User: The target is pilin: MKHPLTLALAFVSLSSAIAMADATVQIVNQSGWELHEIYFSPASQDNWGEDHLGEDVLEQGDSLTLTGVESGNWDIRLVDEDGDECTLEDVHITESEQWVVTEDDLLGCQAATD

The starting minibinder is: MSARERELVVDTIRRRIPGAEDIEPVLIDDRRDYRVYEFSGILRRRLVRGLLYLYKDGRYLALGYIILR

Co-folded model of the target and the binder:
């Protein structure tokens, strides 16, 4: 099922360096809404409770790239232009990946977050 | 921020985003255990903006960036 095949497969040989646990996560906004806040923190820690966009807005078609993401469980929170929140907890990340946020994904997540 | 701090910040961003050029950081938050730097730069001819988080002793904590074009 969805795997950023070309990128992830191109680095299969790098997986032999298991001590390199850092991943790159790209969040691509294809939802049709502006994302105004994005939080991304380890599920076990609170010291990264900052909005990664700052004063920027992630517009339709744009992406946020997070580097140095250690393997583990992560919490993610998205806030759109209307202030509606989508929260995903305990997301397991083991390798670099791209997350395409569609309108259905965003609205469904927001409905489940209430 | 000092010239030494700026050099550390720029070097850290350059290592974490290979190919990034014209990096311009600004300290925007100074927390108890870490500092937050907002930066702009150019990556493969595209404008980028991001946040770098460093511990007070200069160790890497986190980095995220967006491509604005």
């Amino acid at each position: 099922m969805k795997h950023p095949l070309t990128l992830a497969l191109a680095f299969v040989s790098l997986s032999s360096a298991i001590a390199m646990a850092d991943a790159t996560v790209q969040i691509v906004n294809q939802s049709g809404w502006e994302l105004h806040e994005i939080y991304f923190s380890p599920a076990s820690q609170d010291n990264w409770g900052e909005d990664h966009l700052g004063e920027d807005v992630l517009e339709q078609g744009d992406s946020l790239t997070l580097t140095g993401v250690e393997s583990g469980n992560w919490d993610i929170r998205l806030v759109d232009e209307d202030g509606d929140e989508c929260t995903l907890e305990d997301v397991h990340i083991t390798e670099s990946e791209q997350w395409v946020v569609t309108e259905d994904d965003l609205l469904g997540c927001q409905a489940a977050t209430d | 921020m000092s010239a030494r701090e700026r050099e550390l910040v720029v070097d850290t961003i350059r290592r974490r985003i290979p190919g990034a050029e014209d990096i311009e950081p600004v300290l925007i938050d100074d927390r108890r255990d870490y500092r937050v730097y907002e930066f702009s730069g150019i990556l493969r001819r595209r404008l980028v903006r991001g946040l770098l988080y460093l511990y007070k002793d200069g160790r890497y904590l986190a980095l995220g960036y967006i491509i604005l074009r």

Expert: All structures and binding effects here are computed predictions, untested by experiment.

User: Binder R49, on strand 3, lies against target D56 and forms a salt bridge with it. Would R49L be a step backward?

Expert: Yes, predicted binding worsens sharply. The mutant has no reliable bound position. Leucine cannot pair with a carboxylate, so losing the salt bridge is the likely cause. The starting design remains the incumbent.

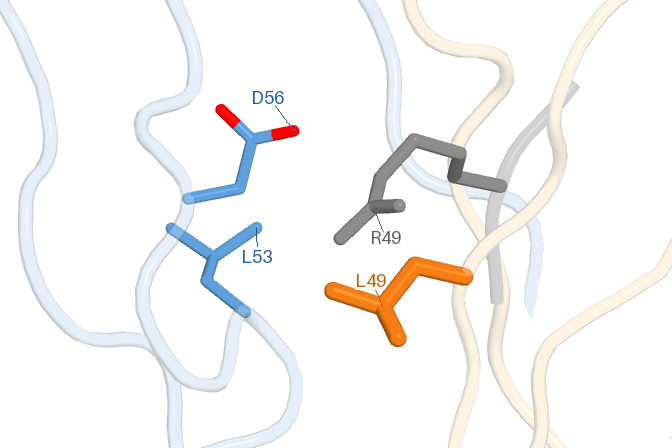
R49L near target L53 and D56, with the old side chain gray, the new one orange and target residues blue. In every panel, a dashed line is a polar contact in that particular model; the text counts only contacts that most of the models share.

User: Binder I66, on strand 4, rests against target D56 and L64. What's the verdict on I66V?

Expert: Unfavourable, with much weaker predicted binding. No convincing complex emerges. Valine is one carbon smaller, which suggests that isoleucine's reach toward target L64 matters.

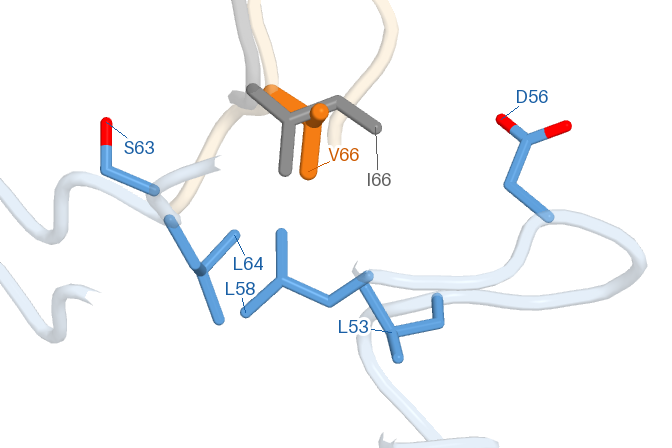
I66V with target L53, D56 and L64.

User: Binder L51, on strand 3, touches target H52, while A62 on strand 4 has no stable contact. Is the L51E plus A62G mutant better, worse, or the same as the incumbent?

Expert: Far worse in the prediction, with no dependable placement. Glutamate puts negative charge near an acidic target loop, and glycine may loosen the strand. Either edit could be responsible.

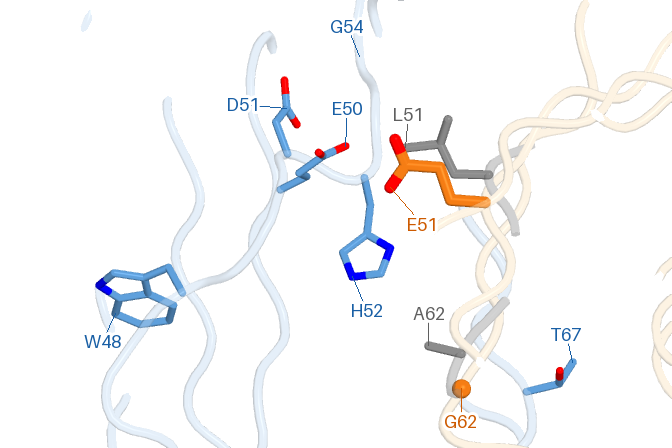
L51E and A62G with target E50, D51, H52 and T67.

User: On strand 4, binder L63 pairs its backbone with target T67, and binder I67 has no regular partner. Does L63I with I67N disrupt association?

Expert: Yes, modelled association is weaker, and the docking becomes uncertain. Isoleucine branches close to the backbone and may fit poorly, while asparagine removes hydrophobic surface. Their effects cannot be separated here.

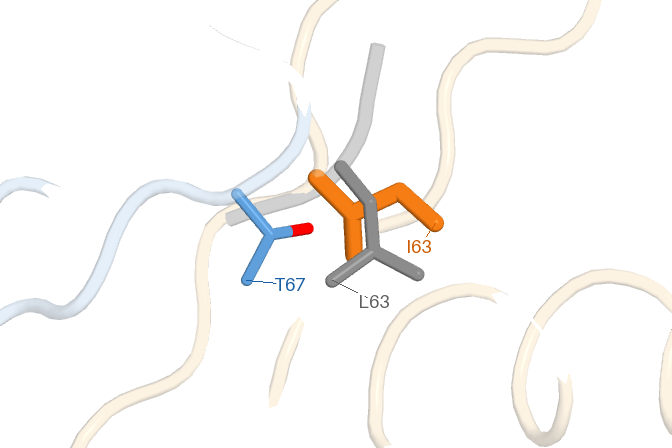
L63I beside target T67.

User: Back to binder I66, which meets target D56 and L64. Is I66K something I'd regret ordering?

Expert: Probably; binding is expected to get worse. Lysine could in principle pair with target D56, but no trustworthy arrangement supports that. Together with the valine result, this suggests a need for sufficient nonpolar bulk.

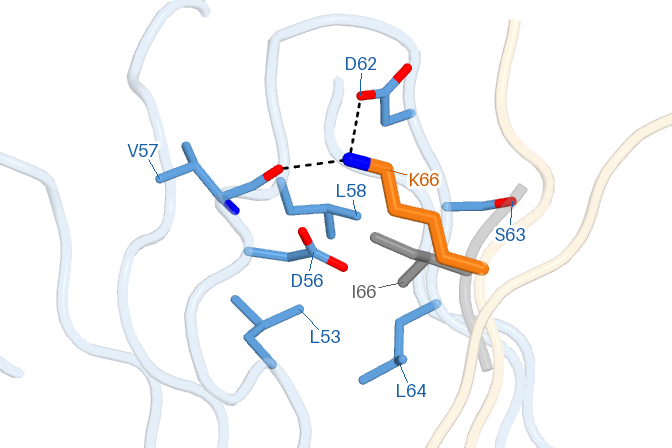
I66K with target L53, D56, D62 and L64.

User: Binder R16, in helix 1, forms a salt bridge with target D22. Is R16Q harmful or helpful to the complex?

Expert: Helpful, with a large predicted gain. Glutamine gives up the bridge and hydrogen-bonds to target T67 and the backbone of G68. Its shorter, neutral amide seems well matched to these polar groups beside the paired strands. This mutant becomes the incumbent.

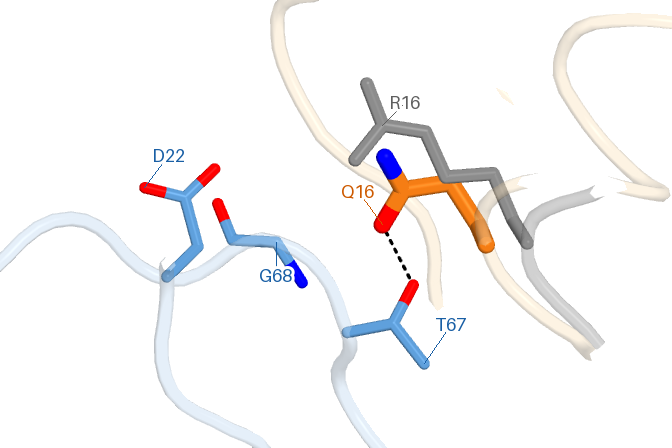
R16Q with target D22, T67 and G68.

User: Binder loop residue Y60 hydrogen-bonds to the backbone of target T67 and leans on G68. Would Y60V be a step backward?

Expert: No, the prediction is more like standing still. Valine keeps no steady contact, and binder Y65 stops touching target T67, so these interactions appear dispensable. The edit is not kept.

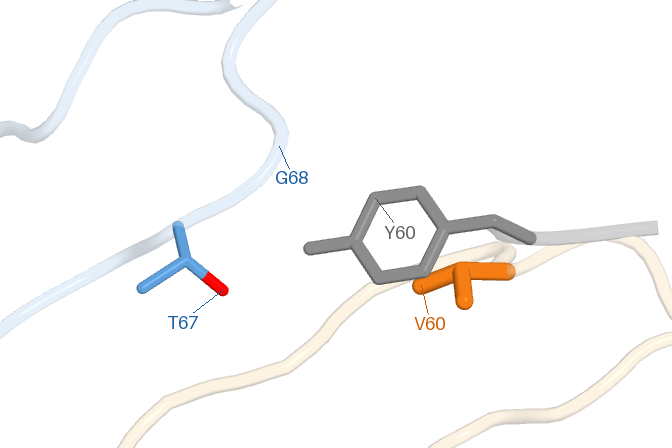
Y60V near target T67 and G68.

User: Binder Y60 therefore still meets target T67 and G68, and binder L63 pairs with T67's backbone. What's the verdict on Y60L plus L63F?

Expert: Neutral. Computed binding is about unchanged. Binder L60 grazes target G68, while F63 keeps the backbone bond and adds packing against target T67. Binder Q16 loses its bond to target G68, and binder Y65 its contact with T67. Gains and losses may cancel, and the incumbent stays.

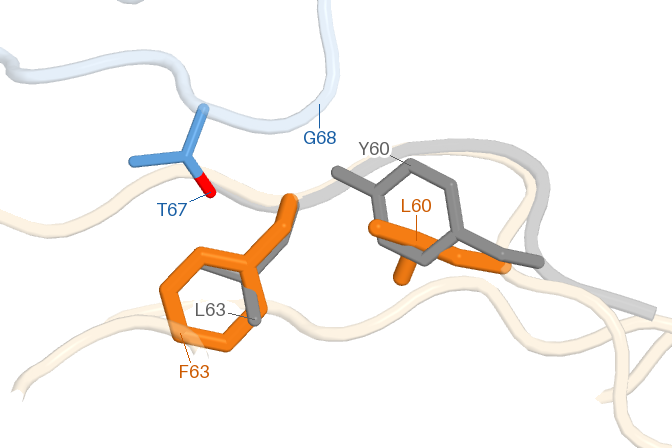
L63F and Y60L near target T67 and G68.

User: Binder I28, on strand 1, has no lasting target contact. Is I28V better, worse, or the same as the incumbent?

Expert: Worse, according to the prediction. Valine makes no lasting contact either, so the interface contacts don't explain the loss.

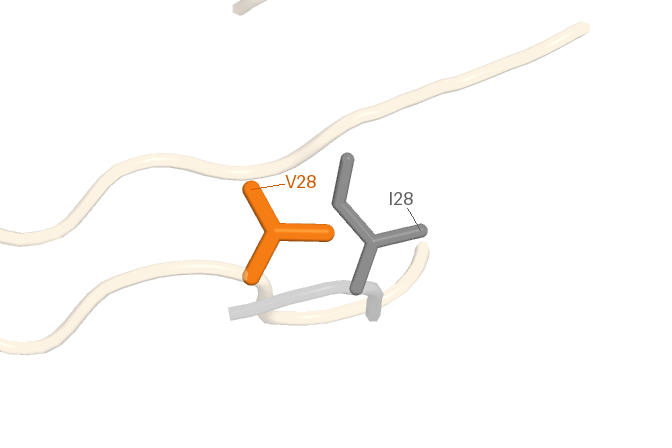
I28V, with no target residue close enough to draw.

User: Binder Q16 hydrogen-bonds to target T67 and G68. Does Q16T disrupt association?

Expert: Yes, predicted association is badly disrupted. Threonine touches target T67 but makes neither hydrogen bond. Being polar is apparently insufficient: glutamine probably offers a reach and geometry that both threonine and arginine lack.

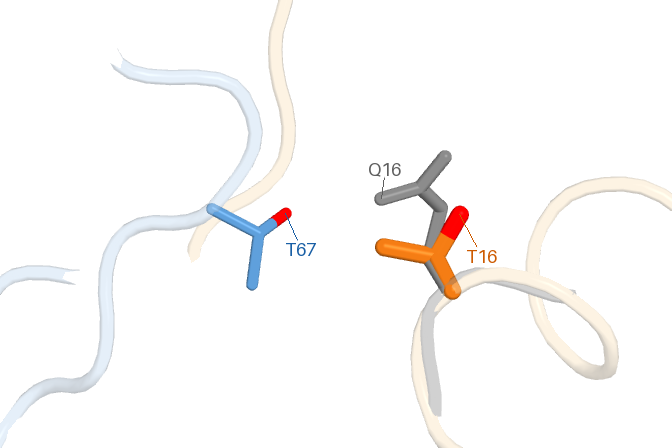
Q16T near target T67, with the old binder laid onto the new pose.

User: Binder G64, on strand 4, only brushes target H52, L64, T65 and L66. Would I regret ordering G64F?

Expert: Probably; modelled binding gets far worse, and the binder finds no convincing placement. Glycine likely lets the strands approach closely, leaving no room for a phenyl ring.

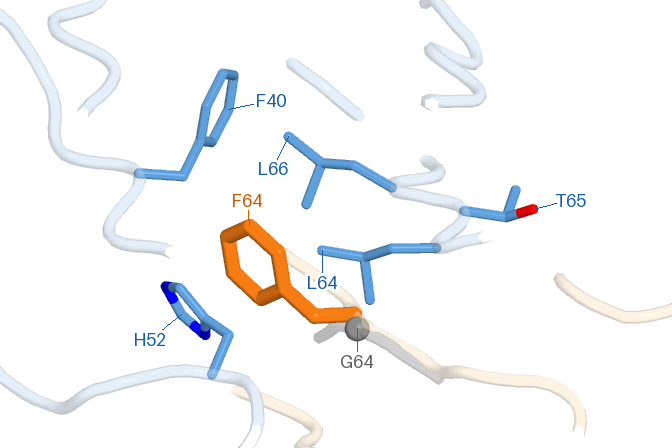
G64F with target F40, H52, L64, T65 and L66.

User: Binder E38, on strand 2, has no consistent target partner. Is E38R harmful or helpful?

Expert: Helpful, the prediction says. Arginine hydrogen-bonds to the backbones of target D51 and H52, and its positive charge plausibly suits this acidic loop. Target E50 gains packing from binder I28 but loses binder Y53's packing and R31's salt bridge. Binder Q16 also loses its bond to target G68. E38R joins the incumbent.

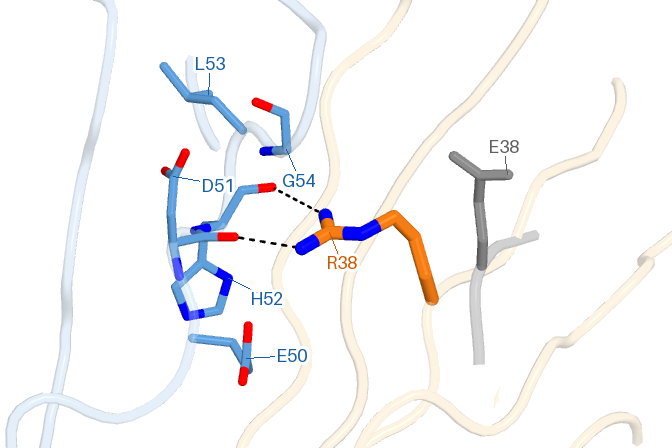
E38R with target E50, D51 and H52.

User: In the binder's loops, R31 now skims target N47, and Y60 rests on target G68. Would R31E with Y60V be a step backward?

Expert: No, a predicted step forward, and both edits are carried on. Binder E31 has no steady contact, V60 lightly touches target G68 and E70, and binder R69 loses its salt bridge to target D62. These contacts don't account for the gain. Y60V alone is neutral in an earlier background, which hints at R31E without isolating it.

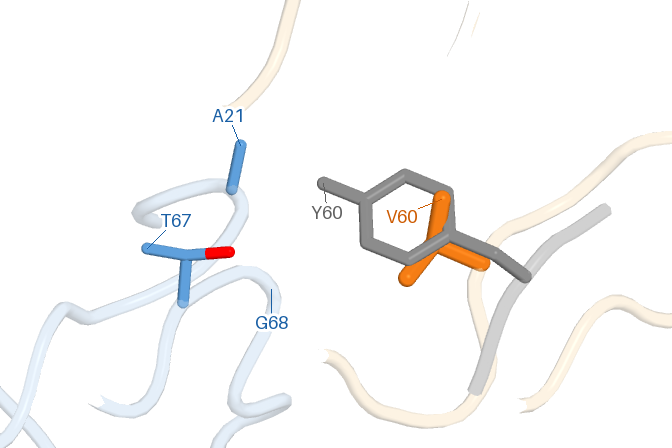
Y60V with target A21, T67 and G68.

User: Binder L63 still shares a backbone hydrogen bond with target T67. What's the verdict on L63V?

Expert: Unfavourable, with weaker computed binding. The backbone bond survives, so the side chain is the likely cause. Both valine and isoleucine appear here in weaker mutants, while phenylalanine appears in a neutral one. Branching next to the backbone may be unwelcome, though only valine is tried alone.

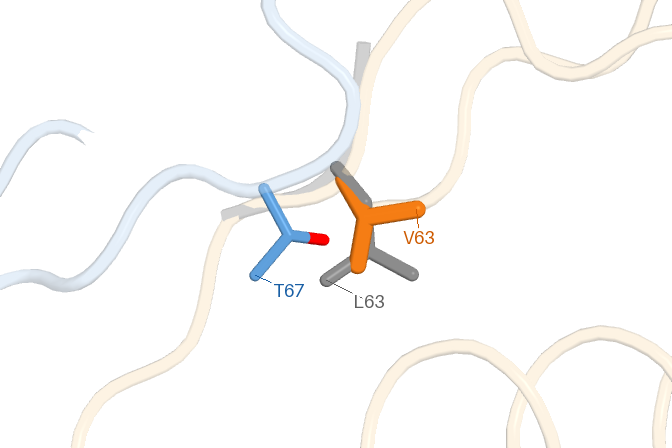
L63V beside target T67.

User: Binder I28 now touches target E50, while Y55 on strand 3 has no regular contact. Is I28V plus Y55R better, worse, or the same as the incumbent?

Expert: Better in the prediction, making it the new incumbent. Binder V28 still meets target E50, and R55 forms a salt bridge with target E70. Binder E31 and Y34 gain hydrogen bonds to target Q45, and binder R38 bridges to E50, although binder Y53 loses its bond to that residue's backbone. The added charge pairs are a plausible explanation, but neither edit is isolated in this background.

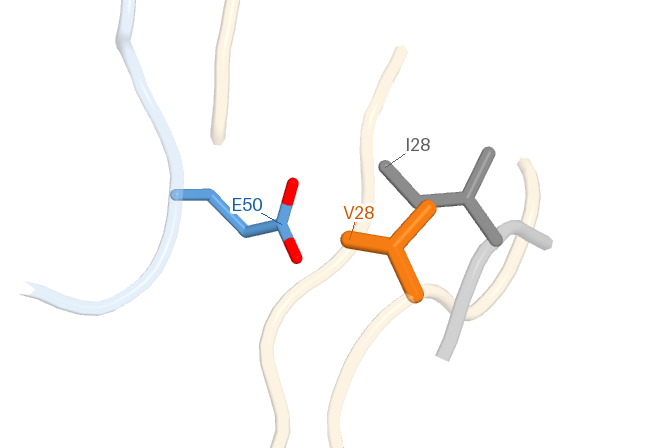
I28V beside target E50.

User: Binder Y65, on strand 4, lies against target T65 and pairs with its backbone. Does Y65F disrupt association?

Expert: No, modelled association is essentially unaffected. Phenylalanine preserves both interactions, so the hydroxyl seems unnecessary. The incumbent keeps tyrosine.

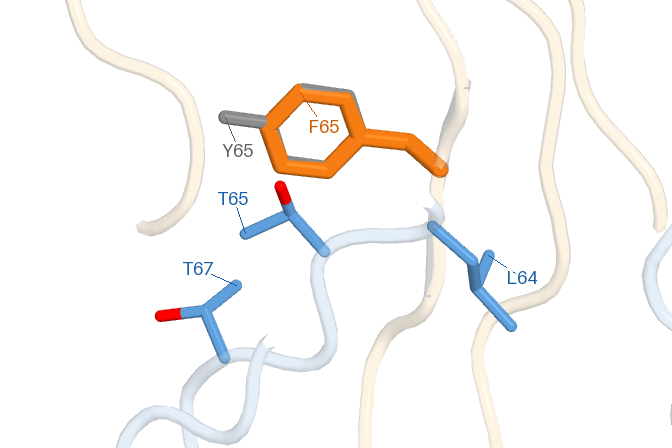
Y65F with target L64, T65 and T67.

User: Given that same packing and backbone bond to target T65, is Y65K something I'd regret ordering?

Expert: Not really; expected binding is about the same. Lysine retains the backbone bond without the packing. Binder Y53 gains contact with target P42, while binder Q16 loses a bond to target G68 that the incumbent has regained. Position 65 seems to contribute mainly through its backbone. The incumbent stands.

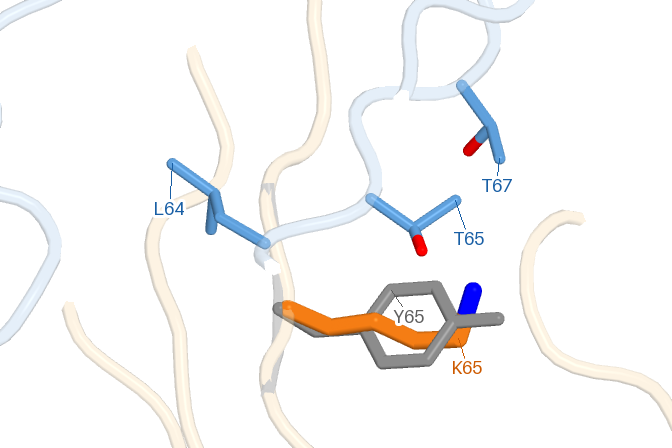
Y65K with target L64, T65 and T67.

User: Binder R55 bridges to target E70. Binder L61, on strand 4, pairs with E70's backbone and nestles against target E70 and W74. Is R55K with L61V harmful or helpful?

Expert: Harmful to predicted binding. Lysine loses the bridge, and valine keeps only the W74 contact. Binder E31 and A62 let go of target Q45 and V69 respectively, though binder Y53 regains its bond to target E50's backbone. The shorter side chains may loosen the hold around E70, but the blame cannot be divided.

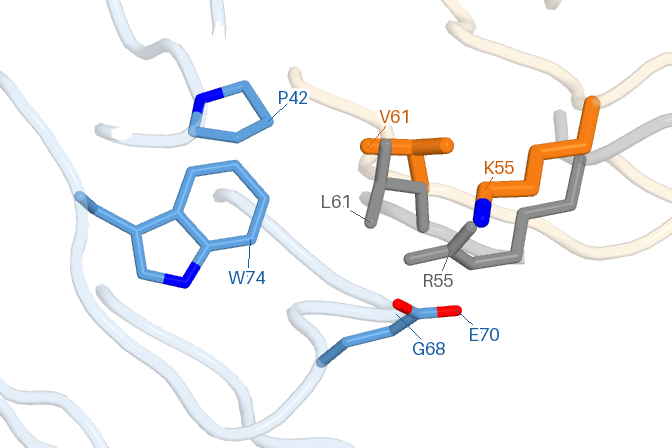
L61V and R55K with target P42, G68, E70 and W74.

User: Binder E31 hydrogen-bonds to target Q45. Would E31G be a step backward?

Expert: Yes, computed binding worsens. Glycine loses that bond, binder L61 loses its packing and backbone bond with target E70, and binder A62 leaves target V69. New contacts from binder Y34 to target Q45 and binder Y53 to target E50 apparently don't compensate. A more flexible loop may shift how the whole sheet sits.

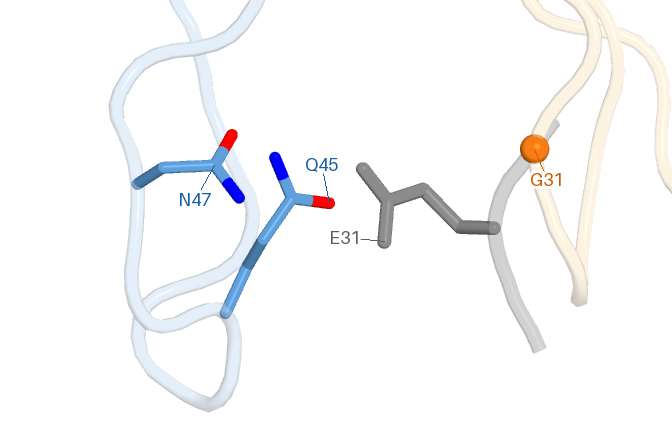
E31G near target Q45 and N47.

User: Which design comes out best?

Expert: The incumbent carrying R16Q, I28V, R31E, E38R, Y55R and Y60V. It has a confidently modelled interface and is predicted to bind far better than the start.

Its sequence is: MSARERELVVDTIRRQIPGAEDIEPVLVDDERDYRVYRFSGILRRRLVRGLLYLRKDGRVLALGYIILR

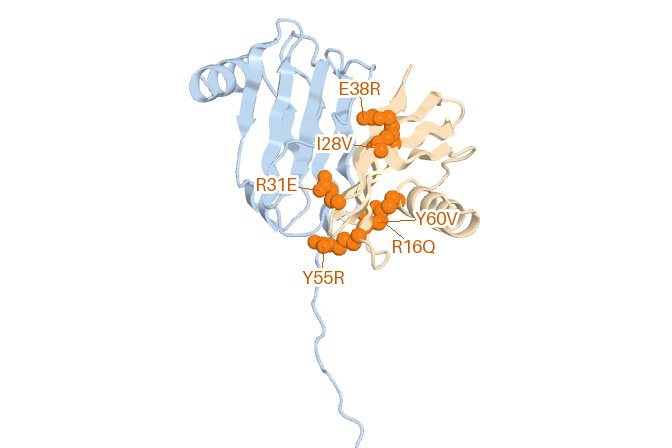
The final complex, with the target pale blue, the binder pale orange and side chains that differ from the start as orange spheres.

User: What does this target want from a binder?

Expert: The predictions favour a strand that pairs with the target's backbone, joining binder positions 61, 63 and 65 to target E70, T67 and T65. Along it, they favour leucine at 61 against target W74, leucine or possibly phenylalanine at 63, glycine at 64, and isoleucine at 66 against target L53, D56 and L64. Binder positions 60 and 65 tolerate quite different side chains.

Around that strand, they favour arginines facing the target's acids: binder R38 at E50, R49 at D56 and R55 at E70. They also favour polar side chains with enough reach, namely binder Q16 for target T67 and G68, and binder E31 for target Q45.

On the binder, they argue against a large ring at 64, valine or lysine at 66, valine at 63, leucine at 49, threonine or arginine at 16, and glycine at 31. Keeping L51 nonpolar against target H52 also looks prudent, though that evidence comes from a paired edit.